# Mutating an antibody Fv against an antibiotic biosynthesis monooxygenase

The target is an antibiotic biosynthesis monooxygenase from an Actinomycetes bacterium: MSPPMIIIAGTISFDPAKREALETGFAAMQAETLQEAGCGSYEIYNSRTEAGTVLIFEKWESEEALAAHMVSPHMAAFGGVMGAIGITGIDINKYSGATEGPLR

The starting binder is an antibody Fv, with heavy (HC) and light (LC) variable domains: VH: QVQLVQSGAEVKKPGASVKLSCKASGYTFTKYLIHWVRQAPGQSLEWLGWIDIHDGTTQYSQKFQDRVTITRDTSARTSYMELSSLRSGDTAVYFCARIGSSSGGFYFDYWGKGTLVTVSS VL: DIQMTQSPDSLAVSLGERATINCKSSQSYNGNDYYFNDLAWYQQKPGQPPKVLIYWVSTRASGVPDRFSASGSGTDFTLTISSLQAADVAVYYCHQYLLGVWTFGQGTKVEIK

The predicted pose of the binder on its target:
């Protein structure tokens, strides 16, 4: 049970004063995304050194699942949240062909 | 075989409202966003809003948010767009369009043929 | 708000020659625009709805002839018709989805010279 995973990972930068708005919008986004077929993980993590930076980390079971996610209504809504906040940077990448397994 | 079939032309007076329909066929209606876009004669395309067919969630253009309402009837596979307080500047062709999902991008892969709304005194 | 500005407003090109249309977005942000920035091109003939030609900046939609190509980065984008045909006489629009905003350019009319 270890088909290739698609990993989406990277950073979103924003005004730290807007953290609550970002976290509220993300919670709504996450709640919908975790119900999608093929979503393994969907979460953001705070940077310990940059108050206005979060890491997003996602696991997807297939290209088809990711493609459906990218055009979902909750993706459209979350894009609007980030636009209203005025995010200052996005650096998110796709990593294909990963095999998930124990560290050792 | 995806089709978006729109209702017929409307002539309205200023101050009235109009409600247009867009009936979908050839795909699973609840899995796609429907957008409404208009085009005044000789002018560019202007985005009005979208609706999530599954739960009825909408986003509207800030320019139109006080006057536009987008709804759907899932059993009839139909989206509706209502524009109130009409004025002569609302004379336009109103399109519905679907977001393409198979490639994973926000672009309009199928369009209705449009409905002409004429607002004149 | 995002403005999408096309140039030129109209373009006359001889049959078989190259047509080039530019589109400039008023907004950029620092990053790779994976999830929240989709750039597309549409063709519209009189009395018809728009038809998608290009999405994701440079990907041709199914059934679109290979004489249509597109490129761009940052705020500057280009649609090219490598050898204009009579069937290509139309108005061309760029469109950007960016962070919840859906914006069309003003259009470029392409005619035969």
């Amino acid at each position: 049970m270890s088909p290739p995973m698609i990993i989406i990972a990277g950073t979103i930068s924003f005004d730290p004063a807007k953290r609550e708005a970002l976290e509220t919008g993300f919670a709504a986004m996450q709640a919908e995304t975790l119900q999608e077929a093929g979503c393994g993980s969907y979460e953001i993590y705070n940077s310990r050194t940059e108050a206005g930076t979060v890491l997003i980390f996602e696991k997807w079971e297939s290209e088809e699942a990711l493609a459906a996610h990218m055009v979902s209504p909750h993706m459209a809504a979350f894009g609007g949240v980030m636009g209203a906040i005025g995010i200052t940077g996005i650096d998110i990448n796709k990593y294909s062909g990963a095999t998930e397994g124990p560290l050792r | 075989q995806v089709q978006l079939v729109q209702s017929g032309a409307e002539v309205k007076k200023p101050g009235a409202s109009v409600k247009l329909s867009c009936k979908a066929s050839g795909y699973t209606f609840t899995k796609y966003l429907i957008h409404w876009v208009r085009q005044a004669p000789g002018q560019s395309l202007e985005w009005l809003g979208w609706i999530d067919i599954h739960d009825g969630t909408t986003q509207y253009s800030q320019k139109f948010q006080d006057r536009v309402t987008i709804t759907r009837d899932t059993s009839a596979r139909t989206s509706y767009m209502e524009l109130s307080s009409l004025r002569s500047g609302d004379t336009a062709v109103y399109f519905c369009a679907r977001i393409g999902s198979s490639s994973g991008g926000f672009y309009f892969d199928y369009w209705g043929k449009g409905t002409l709304v004429t607002v004149s005194s | 708000d995002i403005q999408m500005t096309q140039s030129p407003d109209s373009l006359a090109v001889s049959l078989g020659e190259r047509a080039t249309i530019n589109c400039k977005s008023s907004q950029s942000y620092n990053g790779n625009d994976y999830y929240f920035n989709d750039l597309a091109w549409y063709q519209q003939k009189p009395g018809q709805p728009p038809k998608v030609l290009i999405y994701w900046v440079s990907t041709r939609a199914s059934g679109v002839p290979d004489r249509f190509s597109a490129s761009g980065s940052g705020t500057d984008f280009t649609l090219t018709i490598s050898s204009l045909q009579a069937a290509d006489v139309a108005v061309y629009y760029c469109h950007q989805y960016l962070l919840g905003v859906w914006t069309f350019g003003q259009g470029t009319k392409v005619e035969i010279k």

Numbering runs sequentially along each chain. Binder residues carry HC or LC, and all others belong to the target. Structures and outcomes alike come from computational assessment of the interface, not from experiment.

The site is largely hydrophobic. On its helical side, HC Leu33 and HC Asp52 meet Pro73, HC Trp50 meets Ala76, HC Ile99 meets Val71, and HC Phe106 covers Val71, Met75 and Ala76. CDR-L1 reaches across to the neighbouring strands: LC Tyr35 lies among Ile8, His69, Met70, Met75 and Ile92 and hydrogen-bonds to Glu58, while LC Phe36 rests against Met75, Phe78, Gly79, Met82 and Ile90. Each mutant is built on the running best, initially this Fv.

## The light-chain loops and the base of CDR-H3

The first mutant is LC Trp102Leu, and its predicted binding is weaker than that of the running best. Neither side chain holds a steady target contact from this CDR-L3 position, yet HC Ile99 loses Val71 and HC Phe106 loses Met75. The large indole may support CDR-H3 from behind in a way that leucine cannot.

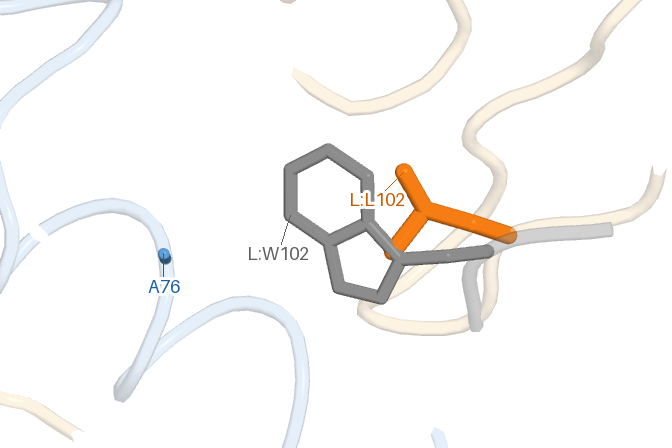
LC Trp102Leu near Ala76, with the old side chain gray, the new one orange and the target blue. Here and below, any dashes link polar atoms that lie close in one sampled model; the text counts only contacts that most of the models share.

With LC Asp33Asn, predicted binding goes up. The CDR-L1 aspartate has no lasting partner, whereas asparagine hydrogen-bonds to the backbone of Ile92, plausibly because an amide can donate a hydrogen bond and a carboxylate cannot. LC Tyr97 also gains a bond to the Ala76 backbone, while LC Asn32 loses its bond to Asn93. This mutant becomes the running best.

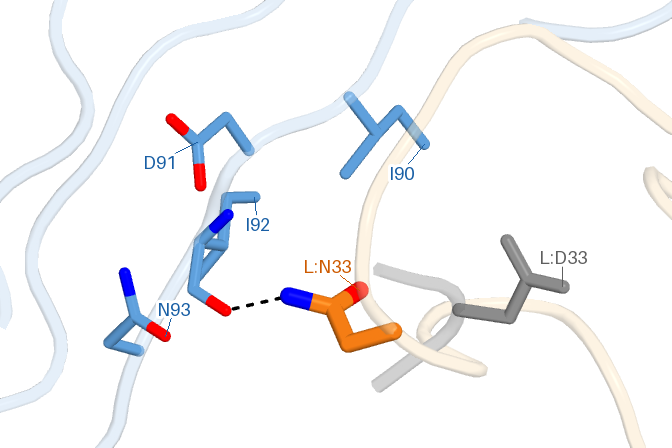
LC Asp33Asn beside target residues Ile90 through Asn93.

HC Ile99Pro, compared with the running best, is predicted to reduce affinity sharply. The isoleucine only grazes Val71, but with proline the Fv cannot be placed reliably on the target. Proline restricts the backbone and removes its amide hydrogen, so the likely cost is a distorted base for CDR-H3.

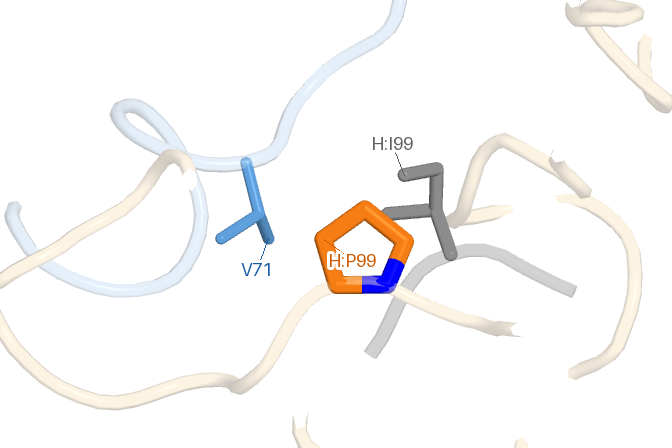
HC Ile99Pro beside target Val71.

For LC Gly31Met + LC Asn33Met, modelled binding is weaker than that of the running best. LC Met31 gives up glycine's light touch on Ile90, and LC Met33 trades the Ile92 hydrogen bond for packing against Ile90. Contacts grow around Met70 and Glu58, but LC Tyr29 and the backbone of LC Asn30 both let go of Ile90, and LC Tyr35 leaves Ile92. Extra packing seems a poor exchange for this hold on the strand, though the two mutations cannot be judged separately.

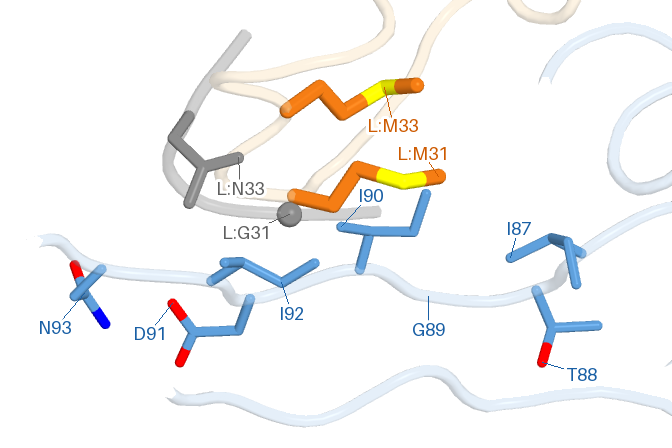
LC Gly31Met + LC Asn33Met along target residues Ile87 through Asn93.

## The rim of the interface

With HC Ser103Trp + LC Asn32Tyr, predicted binding goes down steeply. HC Ser103 just reaches Ala67 and LC Asn32 has no steady partner, while the mutant gives no dependable model of the complex. Either aromatic ring might crowd its loop, but the contacts do not settle this.

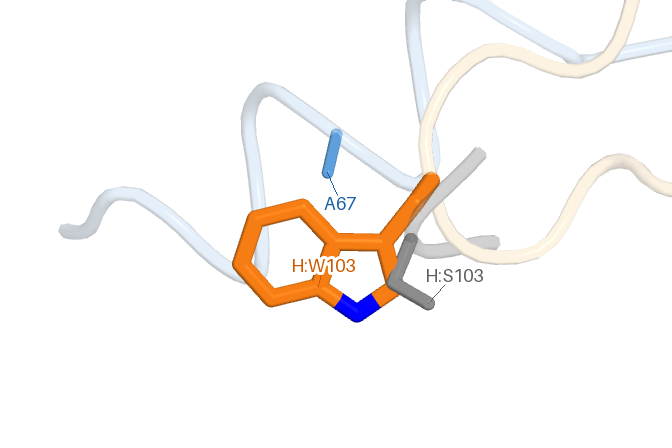
HC Ser103Trp near target Ala67, with the mutant laid onto the earlier pose.

HC Thr57Ser is predicted to reduce affinity relative to the running best. This CDR-H2 position makes no consistent target contact before or after, yet the Fv sits differently on the target. The contacts do not explain why one methyl group matters.

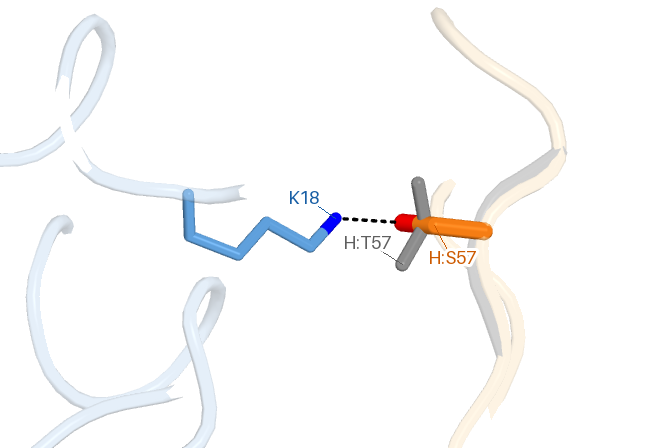
HC Thr57Ser and target Lys18, with the old binder laid onto the new pose.

Next is HC Ser102Lys, whose computed binding is weaker than that of the running best. Serine in this CDR-H3 position brushes Ala67, and lysine finds no stable partner. LC Leu99 picks up Met82, but LC Tyr97 loses its bond to Ala76. A long, positively charged side chain may be unwelcome here, although no contact shows a direct repulsion.

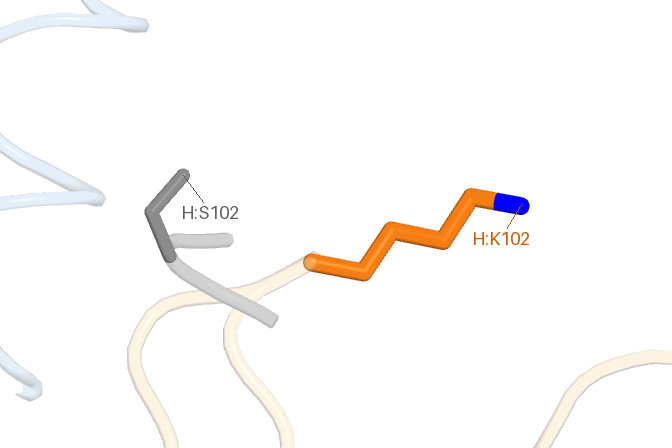
HC Ser102Lys, with the old binder laid onto the new pose and no target residue close enough to draw.

With LC Leu99Asn, expected binding drops a long way. The CDR-L3 leucine lies against Ile87 in a target loop, and asparagine leaves the binding geometry uncertain. The two side chains are similar in size, which suggests that this spot needs nonpolar character.

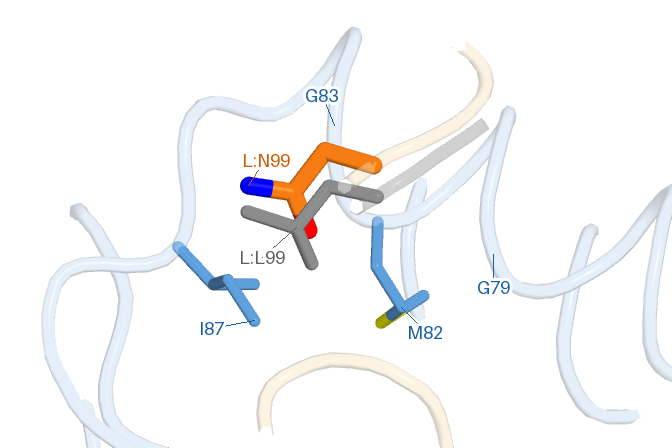
LC Leu99Asn laid onto the earlier pose, near target Gly79, Met82, Gly83 and Ile87.

## The helical face and the neighbouring strands

HC Gly105Leu is predicted to reduce affinity greatly against the running best. Glycine makes only glancing contact with Val71, and the leucine mutant has no well-defined placement. CDR-H3 may need glycine's backbone freedom here, or may simply lack room for a side chain.

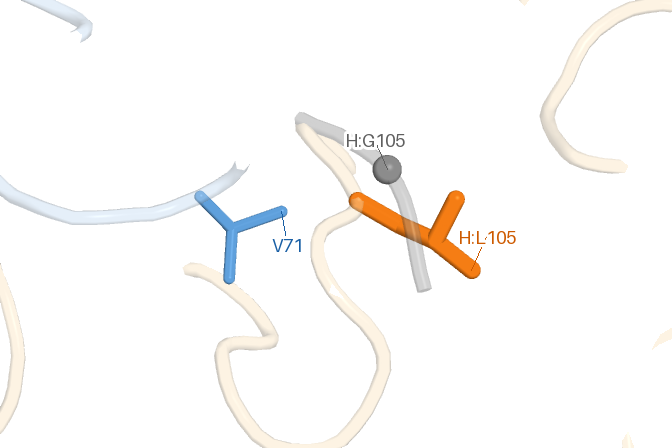
HC Gly105Leu laid onto the earlier pose, beside target Val71.

For LC Asn30Ser + LC Tyr35Pro, predicted binding is far weaker than that of the running best. LC Ser30 keeps the bond to Ile90, which runs from backbone to backbone. LC Pro35 still meets Met70 and Met75 but lacks tyrosine's hydrogen bond to Glu58 and its contact with Ile92. LC Tyr29, LC Asn33 and LC Tyr97 also lose their partners, while contacts return at Asn93 and Met82. Removing the tyrosine is the likelier cause, although the pair does not isolate it.

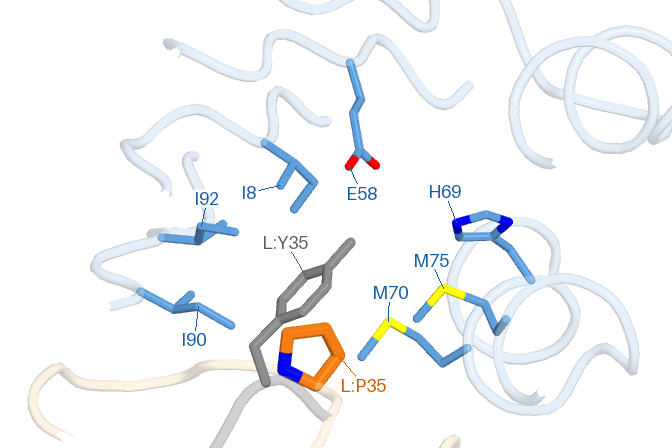
LC Tyr35Pro among target Ile8, Glu58, Met70, Met75 and Ile92.

With HC Gly105Pro + LC Asn32Pro, modelled binding goes down heavily. The original residues offer only glycine's faint contact with Val71, yet the mutant yields no trustworthy complex. Either proline could force its loop out of shape, and the result is consistent with a need for HC Gly105.

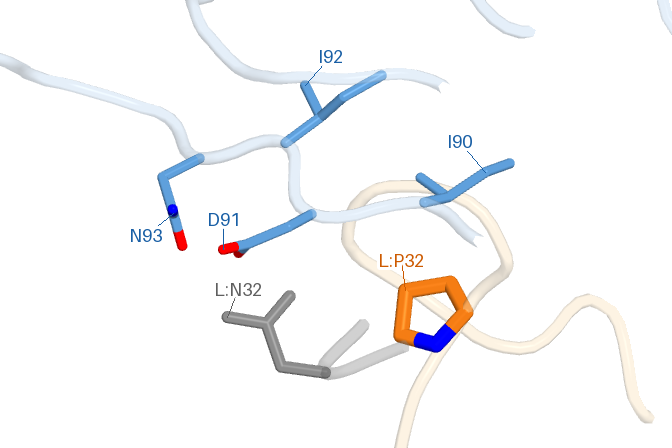
LC Asn32Pro laid onto the earlier pose, beside target residues Ile90 through Asn93.

HC Asp52Tyr + HC Ser102Arg, compared with the running best, is predicted to reduce affinity. HC Tyr52 extends aspartate's contact with Pro73 to His74 and Ala77, and HC Arg102 skims Val71 where serine skimmed Ala67. HC His54 gains a hydrogen bond to Glu32, but HC Trp50 leaves Ala76 and LC Asn30 loses its backbone bond to Ile90. A broader footprint for one loop can evidently come with losses in another.

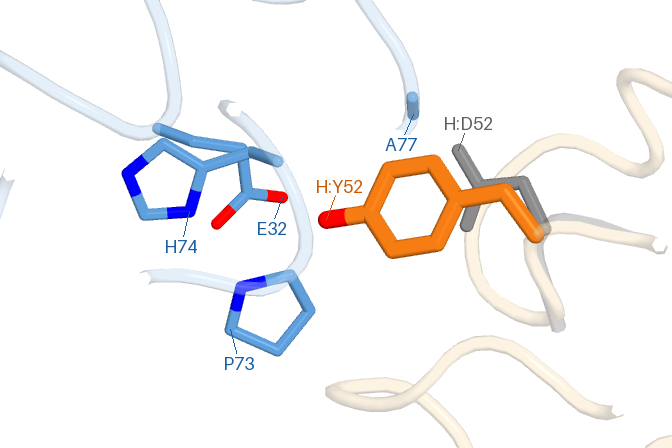
HC Asp52Tyr near target Glu32, Pro73, His74 and Ala77, with the old binder laid onto the new pose.

## CDR-H3 and its neighbours around Met70 and Met75

The HC Phe106Gly mutant has much weaker predicted binding than the running best. Phenylalanine spans Val71, Met75 and Ala76, and without it the Fv finds no convincing position. Glycine probably leaves a gap against the helical face and loosens the loop.

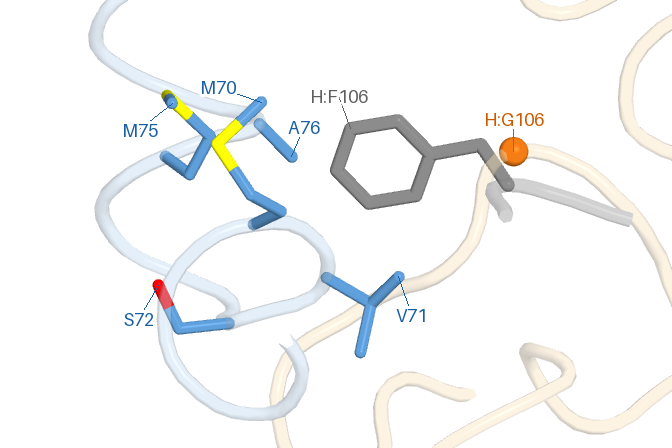
HC Phe106Gly laid onto the earlier pose, facing target Met70, Val71, Met75 and Ala76.

With HC Ile99Tyr + LC Phe36Met, computed binding falls sharply. HC Ile99 lies at the edge of Val71, whereas LC Phe36 fills the hydrophobic patch of Met75, Phe78, Gly79, Met82 and Ile90. The mutant's placement is too uncertain to assign new contacts. Flexible methionine may replace the flat ring poorly, tyrosine may crowd the base of CDR-H3, or both.

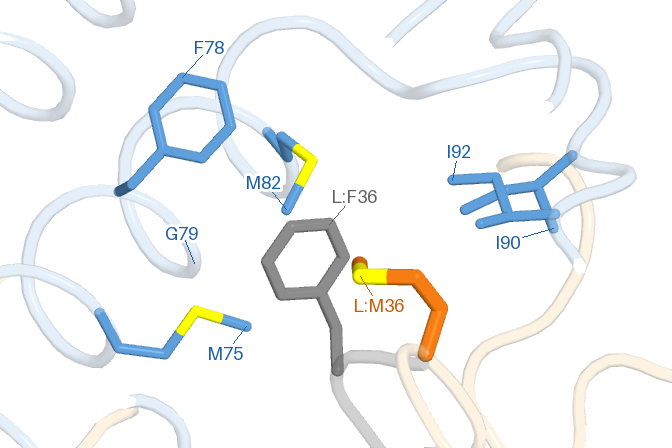
LC Phe36Met among target Met75, Phe78, Gly79, Met82 and Ile90.

HC Phe106Gln, compared with the running best, is predicted to enhance affinity. Glutamine exchanges the ring's contacts with Val71, Met75 and Ala76 for a hydrogen bond to the Met70 backbone. LC Tyr35 adds packing against Glu58 and LC Leu99 against Met82, while LC Asn33 and LC Tyr97 lose their bonds to the target backbone. Read alongside the glycine mutant, this suggests that the position needs a side chain that reaches the target, though not necessarily an aromatic one. The mutation is carried forward.

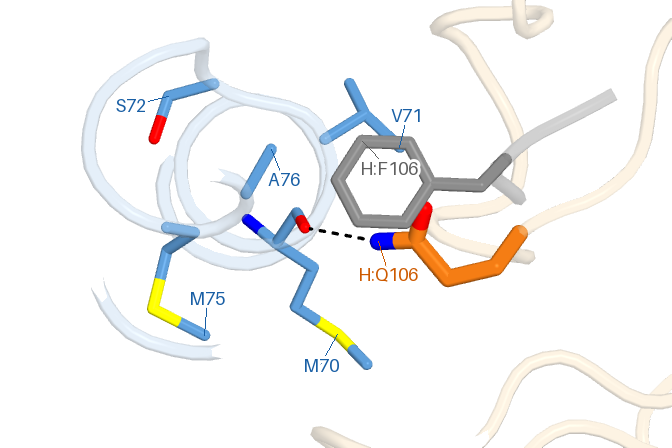
HC Phe106Gln facing target Met70, Val71, Ser72, Met75 and Ala76.

For HC Ser102Glu + LC Leu98Tyr, predicted binding is stronger than that of the running best. HC Glu102 brushes Ala67 just as serine does, and neither LC Leu98 nor LC Tyr98 engages the target steadily. Elsewhere, HC Tyr32 gains Val71 and HC Trp50 loses Ala76. The benefit may be indirect, through charge or loop support, and cannot be assigned to either mutation. Both join the running best.

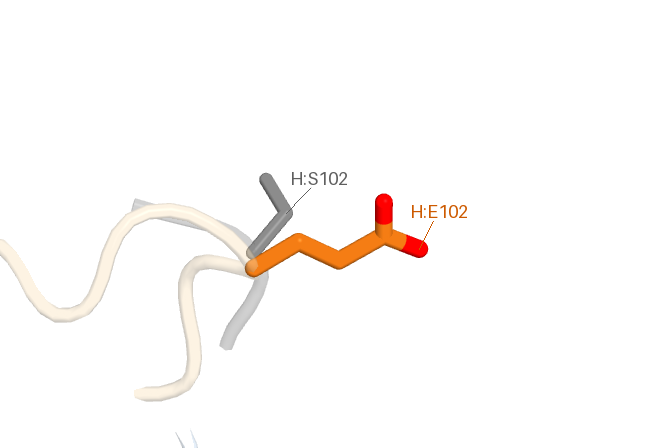
HC Ser102Glu, with no target residue close enough to draw.

With HC Gly104Asp, predicted binding goes down by a wide margin. Glycine sits lightly against Ala67, Met70 and Val71, whereas aspartate presses on Ala67 and Met70. HC Trp50 regains Ala76, but HC Tyr32 loses Val71 and LC Phe36 loses Gly79. A carboxylate against nonpolar residues probably sheds water without finding a partner to repay the cost.

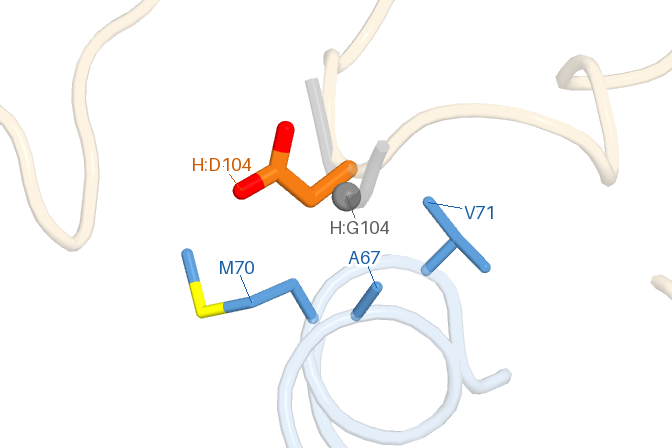
HC Gly104Asp against target Ala67, Met70 and Val71.

## The whole interface

The best design overall is LC Asp33Asn + LC Leu98Tyr + HC Ser102Glu + HC Phe106Gln. Its interface is modelled with confidence, and its predicted binding is far stronger than that of the starting Fv.

Its sequence is: VH: QVQLVQSGAEVKKPGASVKLSCKASGYTFTKYLIHWVRQAPGQSLEWLGWIDIHDGTTQYSQKFQDRVTITRDTSARTSYMELSSLRSGDTAVYFCARIGSESGGQYFDYWGKGTLVTVSS VL: DIQMTQSPDSLAVSLGERATINCKSSQSYNGNNYYFNDLAWYQQKPGQPPKVLIYWVSTRASGVPDRFSASGSGTDFTLTISSLQAADVAVYYCHQYYLGVWTFGQGTKVEIK

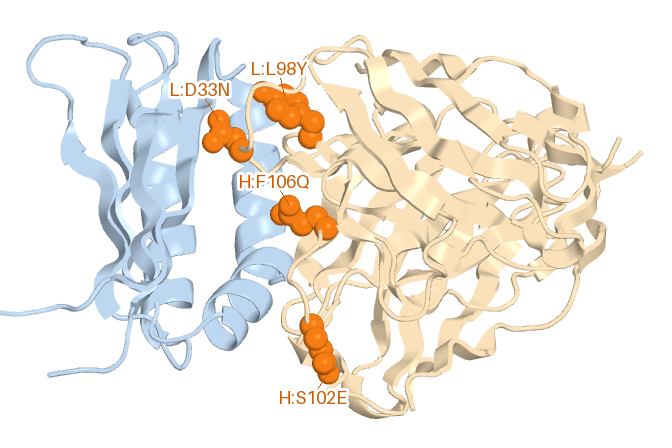
The final complex, with the target pale blue, the binder pale orange and the side chains that differ from the start as orange spheres.

The predictions favor an aromatic core in CDR-L1, with LC Tyr35 reaching through hydrophobic residues to bond with Glu58 and LC Phe36 covering Met75, Phe78, Gly79 and Met82. They also favor nonpolar LC Leu99 against Met82 and the long amide of HC Gln106 at the Met70 backbone. Aromatic and aliphatic side chains complete the surface: HC Tyr32 and HC Ile99 on Val71, HC Leu33 on Pro73, HC Trp50 on Ala77 and LC Trp56 on Met70. At the rim, the preference is for neutral LC Asn33, although its hydrogen bond does not persist, and for HC Glu102 with LC Tyr98 as a pair.

The same predictions favor keeping HC Gly104, HC Gly105, HC Thr57 and LC Trp102, despite their scant or absent target contact. They argue against proline at the loop positions tried, a positive side chain at HC position 102, and stripping the central side chains. Added bulk at the rim also calls for caution, since new contacts there can accompany weaker predicted binding.